# Side-chain swaps in a minibinder against a DUF4102 domain

A surface that mixes oily side chains, exposed backbone and charges poses a chemical problem: a binder must cover the nonpolar parts while replacing the water it strips from polar groups. Here that surface belonged to a DUF4102 domain-containing protein from Gammaproteobacteria. All structures and binding effects below came from computation, not from measurement.

Target sequence: MKLCARQVAASRPMVTPYKMTDGGGLYLEVNTNGSKAWRMKYRFGGKEKRLSFGMYPLVSLADAPIIFRRVSHEYIYGSKKY

Starting binder, 66 residues: SRKERLKIFTDIMFKSQKKIQLAESPEDKREAYNAAIAALEKSGVLSSETKEQAAGLFKEFLEENQ

The two are predicted to dock like this:
């Protein structure tokens, strides 16, 4: 299920951090203090790992999937070592 | 432009997190973290607000990968 602006605007902090998925391993993590971090899941060395690449709204809802796709190809799964 | 600044920011973020992740010892991971902080501070195209947000994310990442 893909995130939309309405879902993000309606998101509120809760007593524990929680995730709002955008699909494909990309999600927005809403922390207890109200900060919203873009995170992605990926596999490294056979293990599932997570990383953060910015905060909403600096990295917008429109930007996040573009960055996710680029990072997946260039830094996580693509080895650019020439 | 905003797109260029965003690309510079995300390149720093991912290159630094990959280095932290690949380092074999806690000492090497902390050194990679310190280098990431230095790279953020040297950036002339990133705002101080952006640098602070990124530093917080690096700290979280280091803690998750110790």
């Amino acid at each position: 299920m893909k995130l939309c602006a309405r879902q993000v605007a309606a998101s509120r902090p809760m007593v524990t951090p929680y995730k709002m998925t955008d699909g494909g391993g990309l999600y927005l993590e809403v922390n207890t203090n109200g900060s919203k971090a873009w995170r992605m899941k990926y596999r490294f060395g056979g293990k599932e790992k997570r990383l953060s690449f910015g905060m909403y709204p600096l990295v917008s809802l429109a930007d996040a999937p573009i960055i996710f796709r680029r990072v997946s190809h260039e830094y996580i799964y693509g080895s650019k070592k020439y | 432009s905003r797109k260029e600044r965003l690309k510079i920011f995300t390149d720093i973020m991912f290159k630094s997190q990959k280095k932290i992740q690949l380092a074999e010892s806690p000492e090497d991971k902390r050194e990679a973290y310190n280098a990431a902080i230095a790279a953020l501070e040297k950036s002339g195209v990133l705002s101080s607000e952006t640098k602070e947000q990124a530093a917080g994310l690096f700290k979280e990442f280091l803690e998750e990968n110790q």

The binder met the target with helices 1 and 3. Each mutant was built on, and compared with, the best design so far, called the template. Swaps always refer to the binder.

## F14->L and E64->F

In silico, F14->L with E64->F lowered affinity for the target. In helix 1, F14 had nestled among target M40, L51, F53, I67, V71 and Y75, while E64 in helix 3 formed a salt bridge with target R39. The mutant could not be placed reliably. Either the smaller leucine or the lost charge could have been responsible.

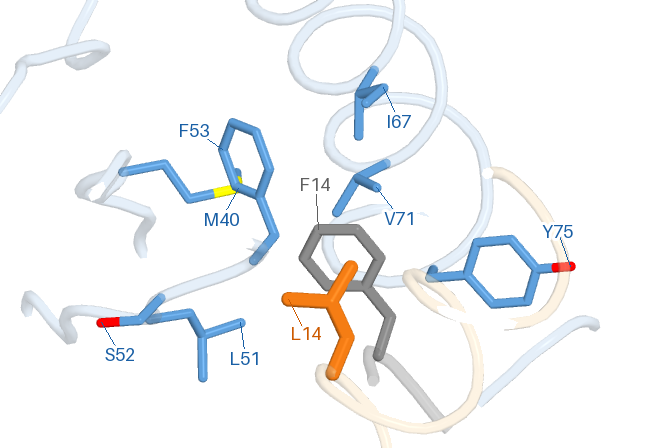
F14->L near target L51, F53 and V71, with the old side chain gray, the new one orange and target residues blue. In every panel, a dashed line is a polar contact in that particular model; some don't hold up in repeat predictions, and the text doesn't count them.

## E64->L

With E64->L alone, predicted binding deteriorated versus the template, and again no trustworthy complex emerged. Leucine cannot pair with target R39 as glutamate had, which suggested that the acid mattered.

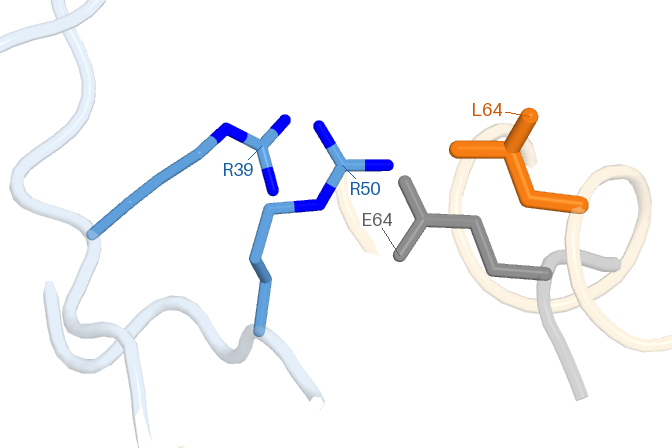
E64->L beside target R39 and R50.

## L22->I

The computed effect of L22->I was about neutral, and the swap was not kept. Both isomers touched target F44 from helix 1, so this contact seemed indifferent to where the side chain branched.

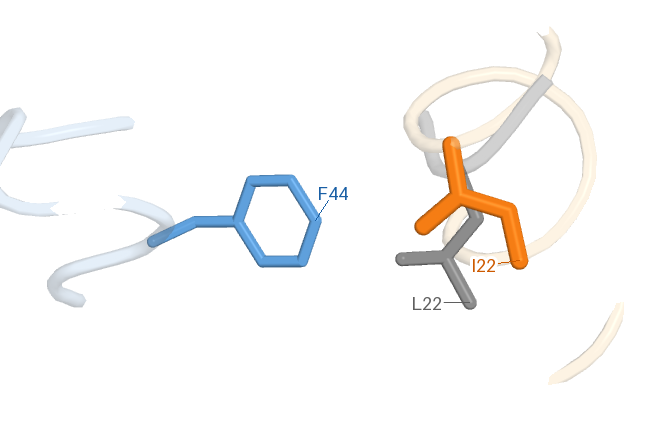
L22->I beside target F44.

## Q17->K

According to the model, Q17->K likely diminished binding. Q17, in helix 1, had lain against target L51 and hydrogen-bonded to the backbone of target S52. The mutant had no dependable pose. An amide can both donate and accept hydrogen bonds, whereas lysine only donates and is costly to bury, a plausible reason for the loss.

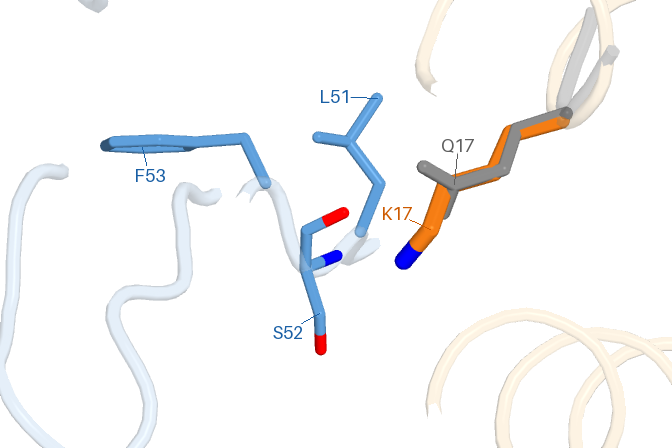
Q17->K near target L51, S52 and F53, with the mutant laid onto the template's pose.

## L6->Q

The bottom line on L6->Q was much improved predicted binding. L6, in helix 1, had pressed against target D63 and I67. Glutamine retained both, reached target V59 and hydrogen-bonded to D63, probably suiting that carboxylate better than a hydrocarbon could.

Elsewhere, binder K3 gained a salt bridge with target D63, and binder K7 no longer sat near the like charge of target R70, although binder T10 and T50 lost some packing. This mutant became the template.

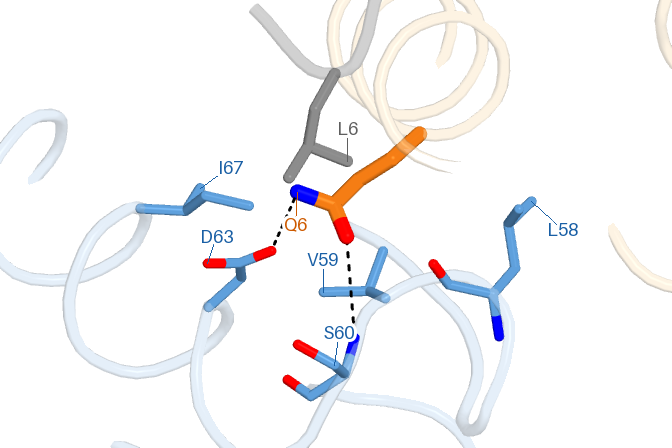
L6->Q among target V59, D63 and I67.

## F9->Y

In silico, F9->Y sharply lowered affinity. F9, in helix 1, had rested on target G54, M55 and L58. Tyrosine kept these, adding target V59 and a hydrogen bond to the M55 backbone, but binder R2 lost its salt bridge with target D63 and binder L57 left target A37. Accommodating the hydroxyl may have shifted the binder, costing more than the new bond repaid.

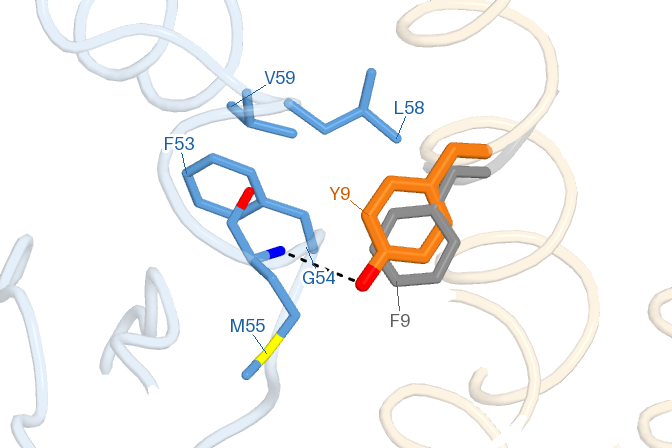
F9->Y against target G54, M55, L58 and V59.

## R2->Y and R5->A

For R2->Y with R5->A, predicted binding deteriorated greatly, and no reliable pose remained. At the start of helix 1, R2 had bonded to the target L58 backbone and paired with target D63, while R5 only grazed L58. The richer contacts made R2 the likelier cause, but neither swap was tested alone.

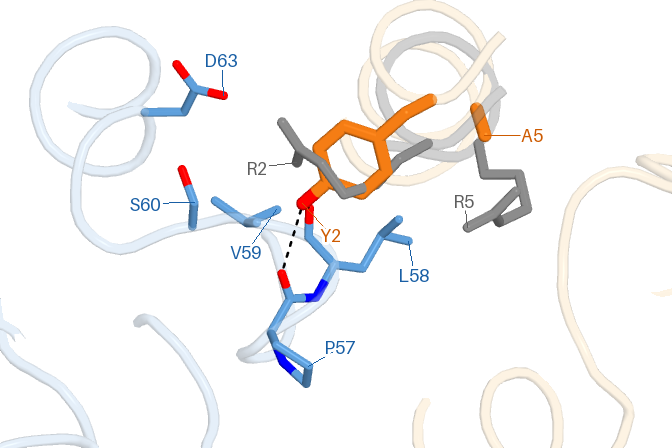
R2->Y and R5->A near target L58 and D63.

## F9->Y and F14->M

The modelled effect of F9->Y with F14->M was a reduction in binding. Y9 made the same contacts as before. M14 kept target L51, F53 and V71, giving up M40 and I67 while reaching Y75. Binder E64 switched from target R39 to R50. The drop was milder than with F9->Y alone, hinting that methionine was not the problem.

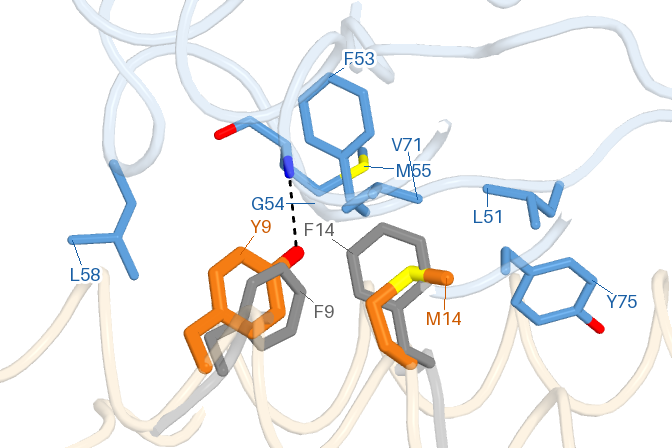
F14->M and F9->Y near target L51, F53, M55 and Y75.

## F14->M and E49->K

From what the model said, F14->M with E49->K likely enhanced binding. M14 again traded target M40 and I67 for Y75, while position 49, in helix 3, made no lasting contact as either residue. Binder Q6 and T10 gained hydrogen bonds to the backbone of target L58 and F53, respectively, though binder R2 lost target D63.

Flexible methionine may have let helix 1 settle more closely, but the charge reversal could also have contributed. Both swaps entered the template.

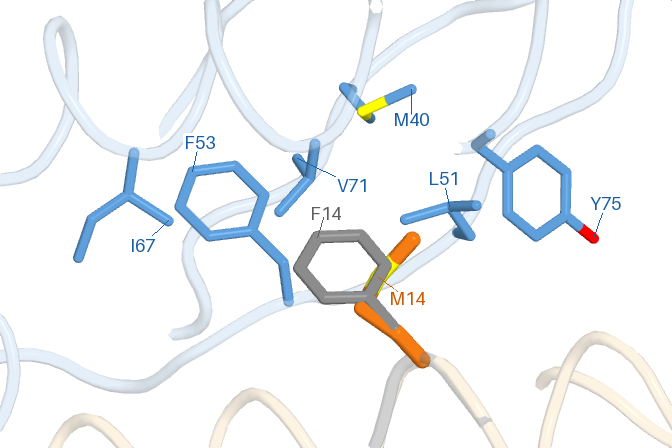
F14->M among target L51, F53, V71 and Y75.

## F9->Q and Q53->K

The verdict on F9->Q with Q53->K was far poorer predicted binding, with no credible placement. F9 had covered target G54, M55 and L58, and Q53 in helix 3 had touched target S35 and M55. Putting both an amide and a charge near that nonpolar methionine may have been costly, though their shares were unknown.

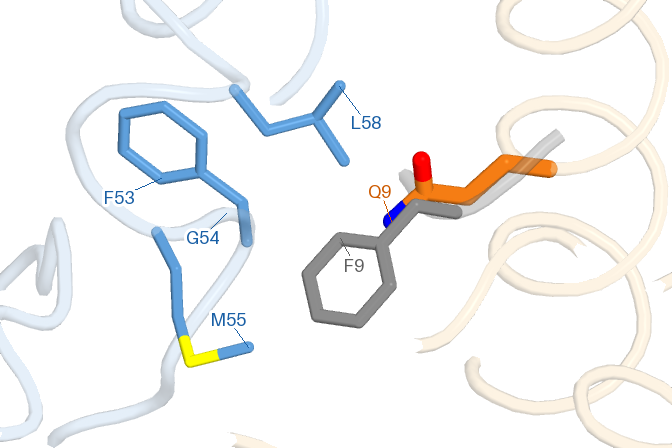
F9->Q near target G54, M55 and L58, with the mutant overlaid on the template's pose.

## Q21->E and Q53->H

In silico, Q21->E with Q53->H raised affinity. In helix 1, E21 preserved glutamine's hydrogen bonds to target Y42 and Y75, moved its packing from Y42 and F44 to Y75, and added a salt bridge with target K49. H53 kept target S35 and M55, spread onto N31, K36 and A37, and hydrogen-bonded to E29 and S35.

The acid complemented a lysine, and the flat, polar imidazole appeared to suit the strand surface, so neither could take sole credit. Binder K49 also reached target N33, while binder L57 shed contacts. Both swaps joined the template.

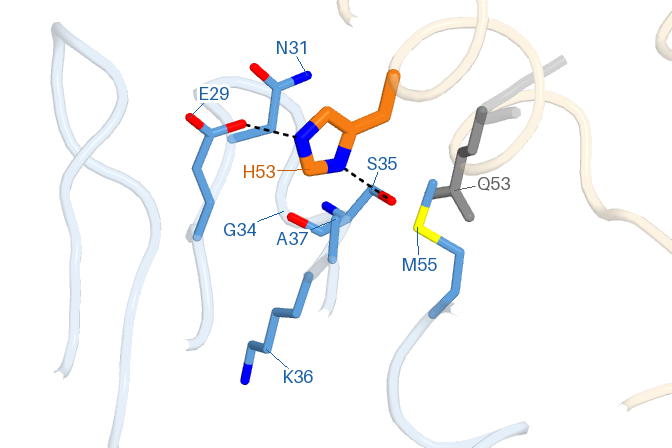
Q53->H among target E29, N31, S35, A37 and M55.

## L57->V

With L57->V, predicted binding deteriorated markedly. In helix 3, L57 had leaned on target R39, whereas the shorter valine touched target S52 instead. Binder T10 and K18 also lost contacts. Valine's limited reach and weaker preference for helices may both have unsettled the fit.

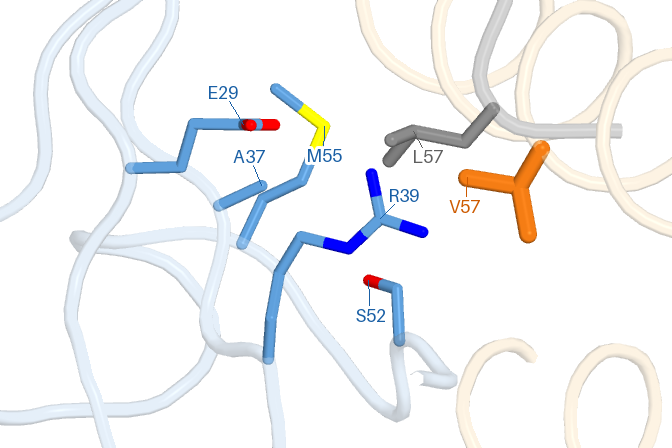
L57->V near target R39 and S52.

## E21->R and E60->Q

The computed effect of E21->R with E60->Q was weaker binding. R21 lay against target F44 and Y75 and still bonded to Y75, but lost target Y42 and the salt bridge with target K49. In helix 3, Q60 replaced a salt bridge to target R39 with hydrogen bonds to R39 and E29. Each swap removed an acid facing a base, so either might explain the decline.

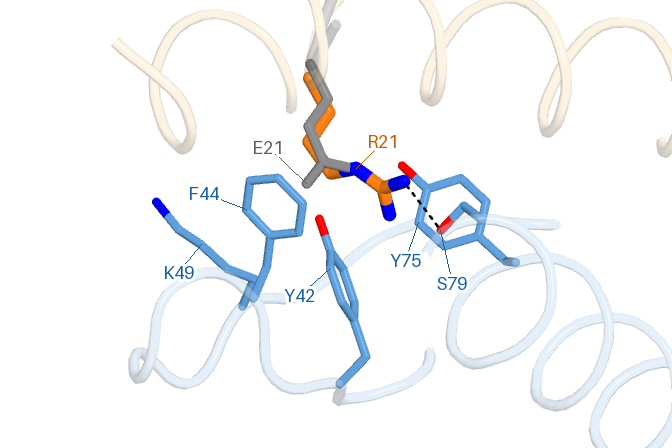
E21->R near target Y42, F44, K49 and Y75.

## F9->I

By the model's account, F9->I likely had little effect on binding, and it was not retained. Isoleucine touched target L58 instead of G54 and M55, which binder M13 then covered. Given the tyrosine and glutamine mutants, nonpolar character seemed more important here than a ring.

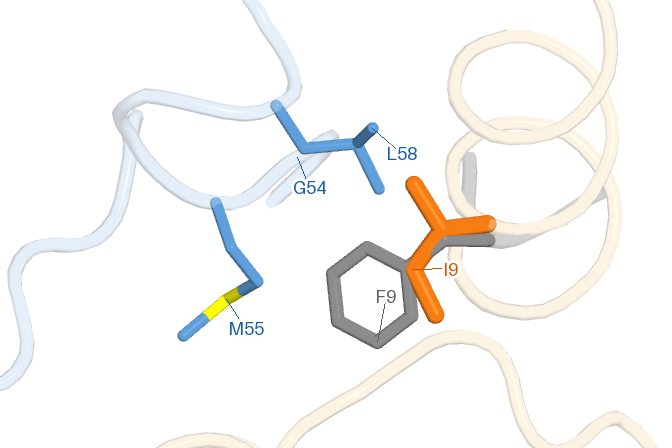
F9->I near target G54, M55 and L58.

## F61->L

The bottom line on F61->L was much poorer predicted binding. F61, in helix 3, had only brushed target Y42, R50 and Y75, and leucine brushed just R50. Such light contacts did not explain the loss. Binder K18 and E21 both lost hydrogen bonds to target Y75, so the ring may have supported their positioning indirectly.

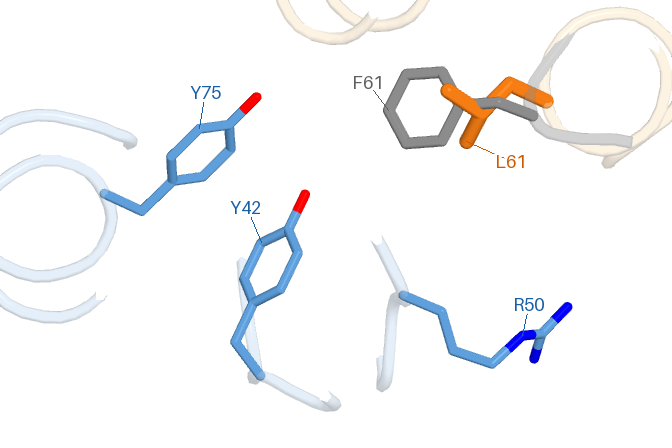
F61->L near target Y42, R50 and Y75.

## F61->D

In silico, F61->D also lowered affinity steeply. Aspartate gained a salt bridge with target R39, but binder Q6 and Q17 lost hydrogen bonds to target D63 and S52, and binder E60 approached the like-charged target E29. As with leucine, removing the ring apparently disturbed the wider interface.

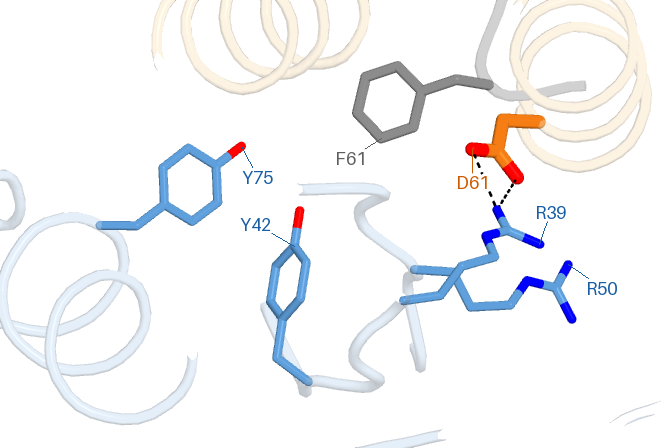
F61->D near target R39, Y42, R50 and Y75.

## Q17->L and H53->L

For Q17->L with H53->L, predicted binding fell far below the template's, and the pose became uncertain. Leucine could reproduce neither Q17's bond to the target S52 backbone nor H53's bonds to target E29 and S35. Unsatisfied polar groups at either site were a likely cause.

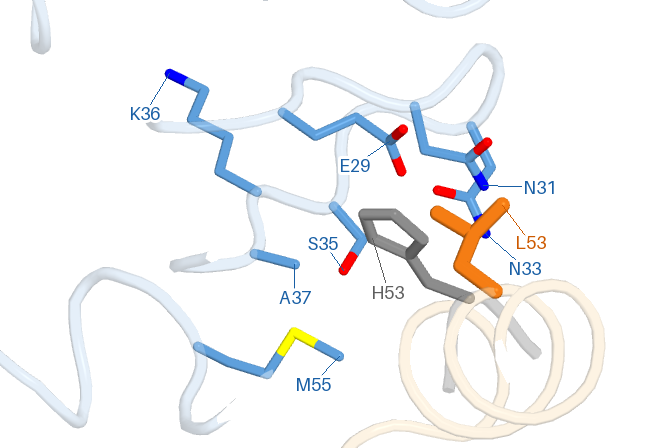
H53->L near target E29, S35 and M55, with the mutant superimposed on the template's pose.

## R5->W and E21->Y

The modelled effect of R5->W with E21->Y was a large reduction in binding, without a convincing complex. R5 had rested on target L58, and E21 had linked target Y42, K49 and Y75. The bulky rings may have fitted poorly, and tyrosine could not supply E21's charge, but the swaps could not be separated.

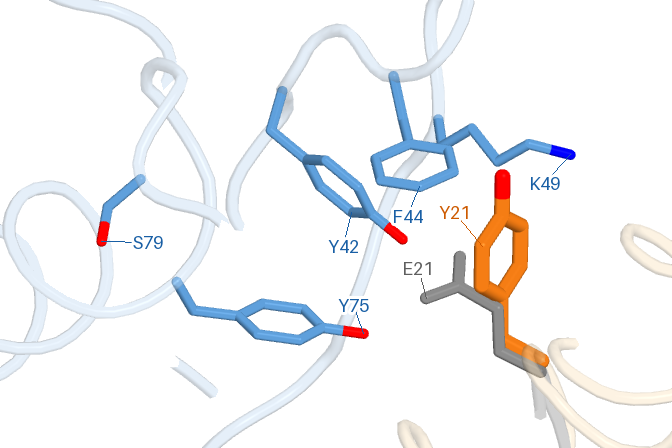
E21->Y near target Y42, K49 and Y75.

## M13->L and E52->N

The model indicated that M13->L with E52->N likely diminished binding severely. In helix 1, leucine kept methionine's contact with target F53 but lost S52. In helix 3, N52 lacked E52's hydrogen bond to target N33, and neighboring binder H53 lost its bond to the target S35 backbone. Both replacements were shorter, so lost reach at either position was plausible.

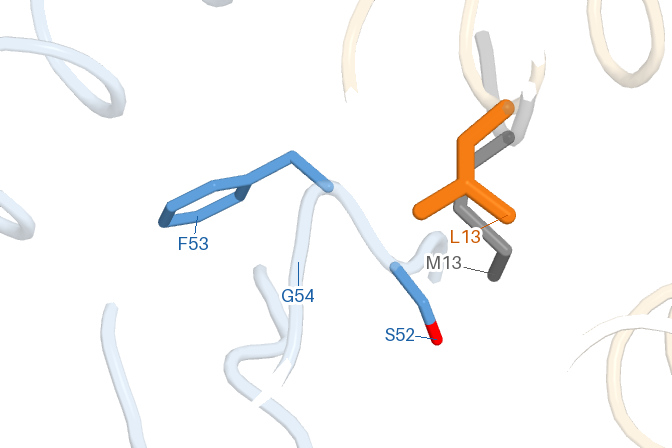
M13->L near target S52, F53 and G54.

## The resulting design

The best design carried L6->Q, F14->M, Q21->E, E49->K and Q53->H. It was predicted to bind far better than the start, with a confidently modelled interface.

Its sequence: SRKERQKIFTDIMMKSQKKIELAESPEDKREAYNAAIAALEKSGVLSSKTKEHAAGLFKEFLEENQ

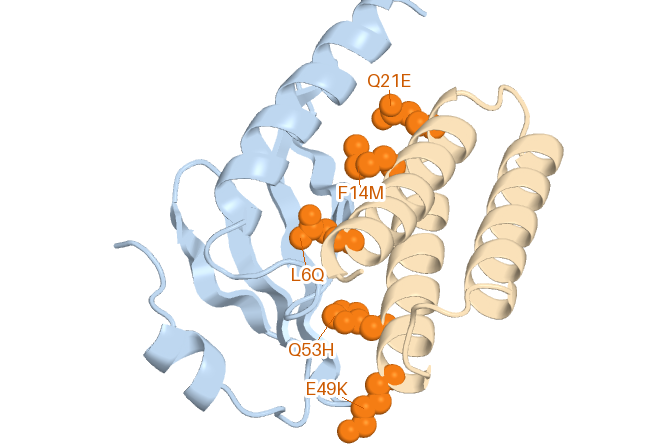
The final complex, with the target pale blue, the binder pale orange and the side chains changed from the start as orange spheres.

## What this target wants

The predictions favored a nonpolar center on helix 1: phenylalanine or isoleucine at binder position 9, near target G54, M55 and L58, and methionine at 14 against target L51, F53, V71 and Y75, with M13 alongside. Around it they favored hydrogen-bonding side chains, most clearly Q6 facing target D63 and Q17 meeting the target S52 backbone. On helix 3, they supported keeping leucine at 57 and phenylalanine at 61, despite the latter's slight direct contact.

With less certainty, because the evidence came largely from paired swaps, they favored histidine at 53 for target E29 and S35, arginine at 2 near target L58, and acids at 21, 60 and 64 for target K49, R39 and R50, respectively.

They argued against polar groups at 9, lysine at 17, smaller side chains at 57 or 61, and greasy replacements for residues that satisfied the target's polar groups. A new hydrogen bond or salt bridge was no guarantee of better predicted binding when contacts elsewhere gave way.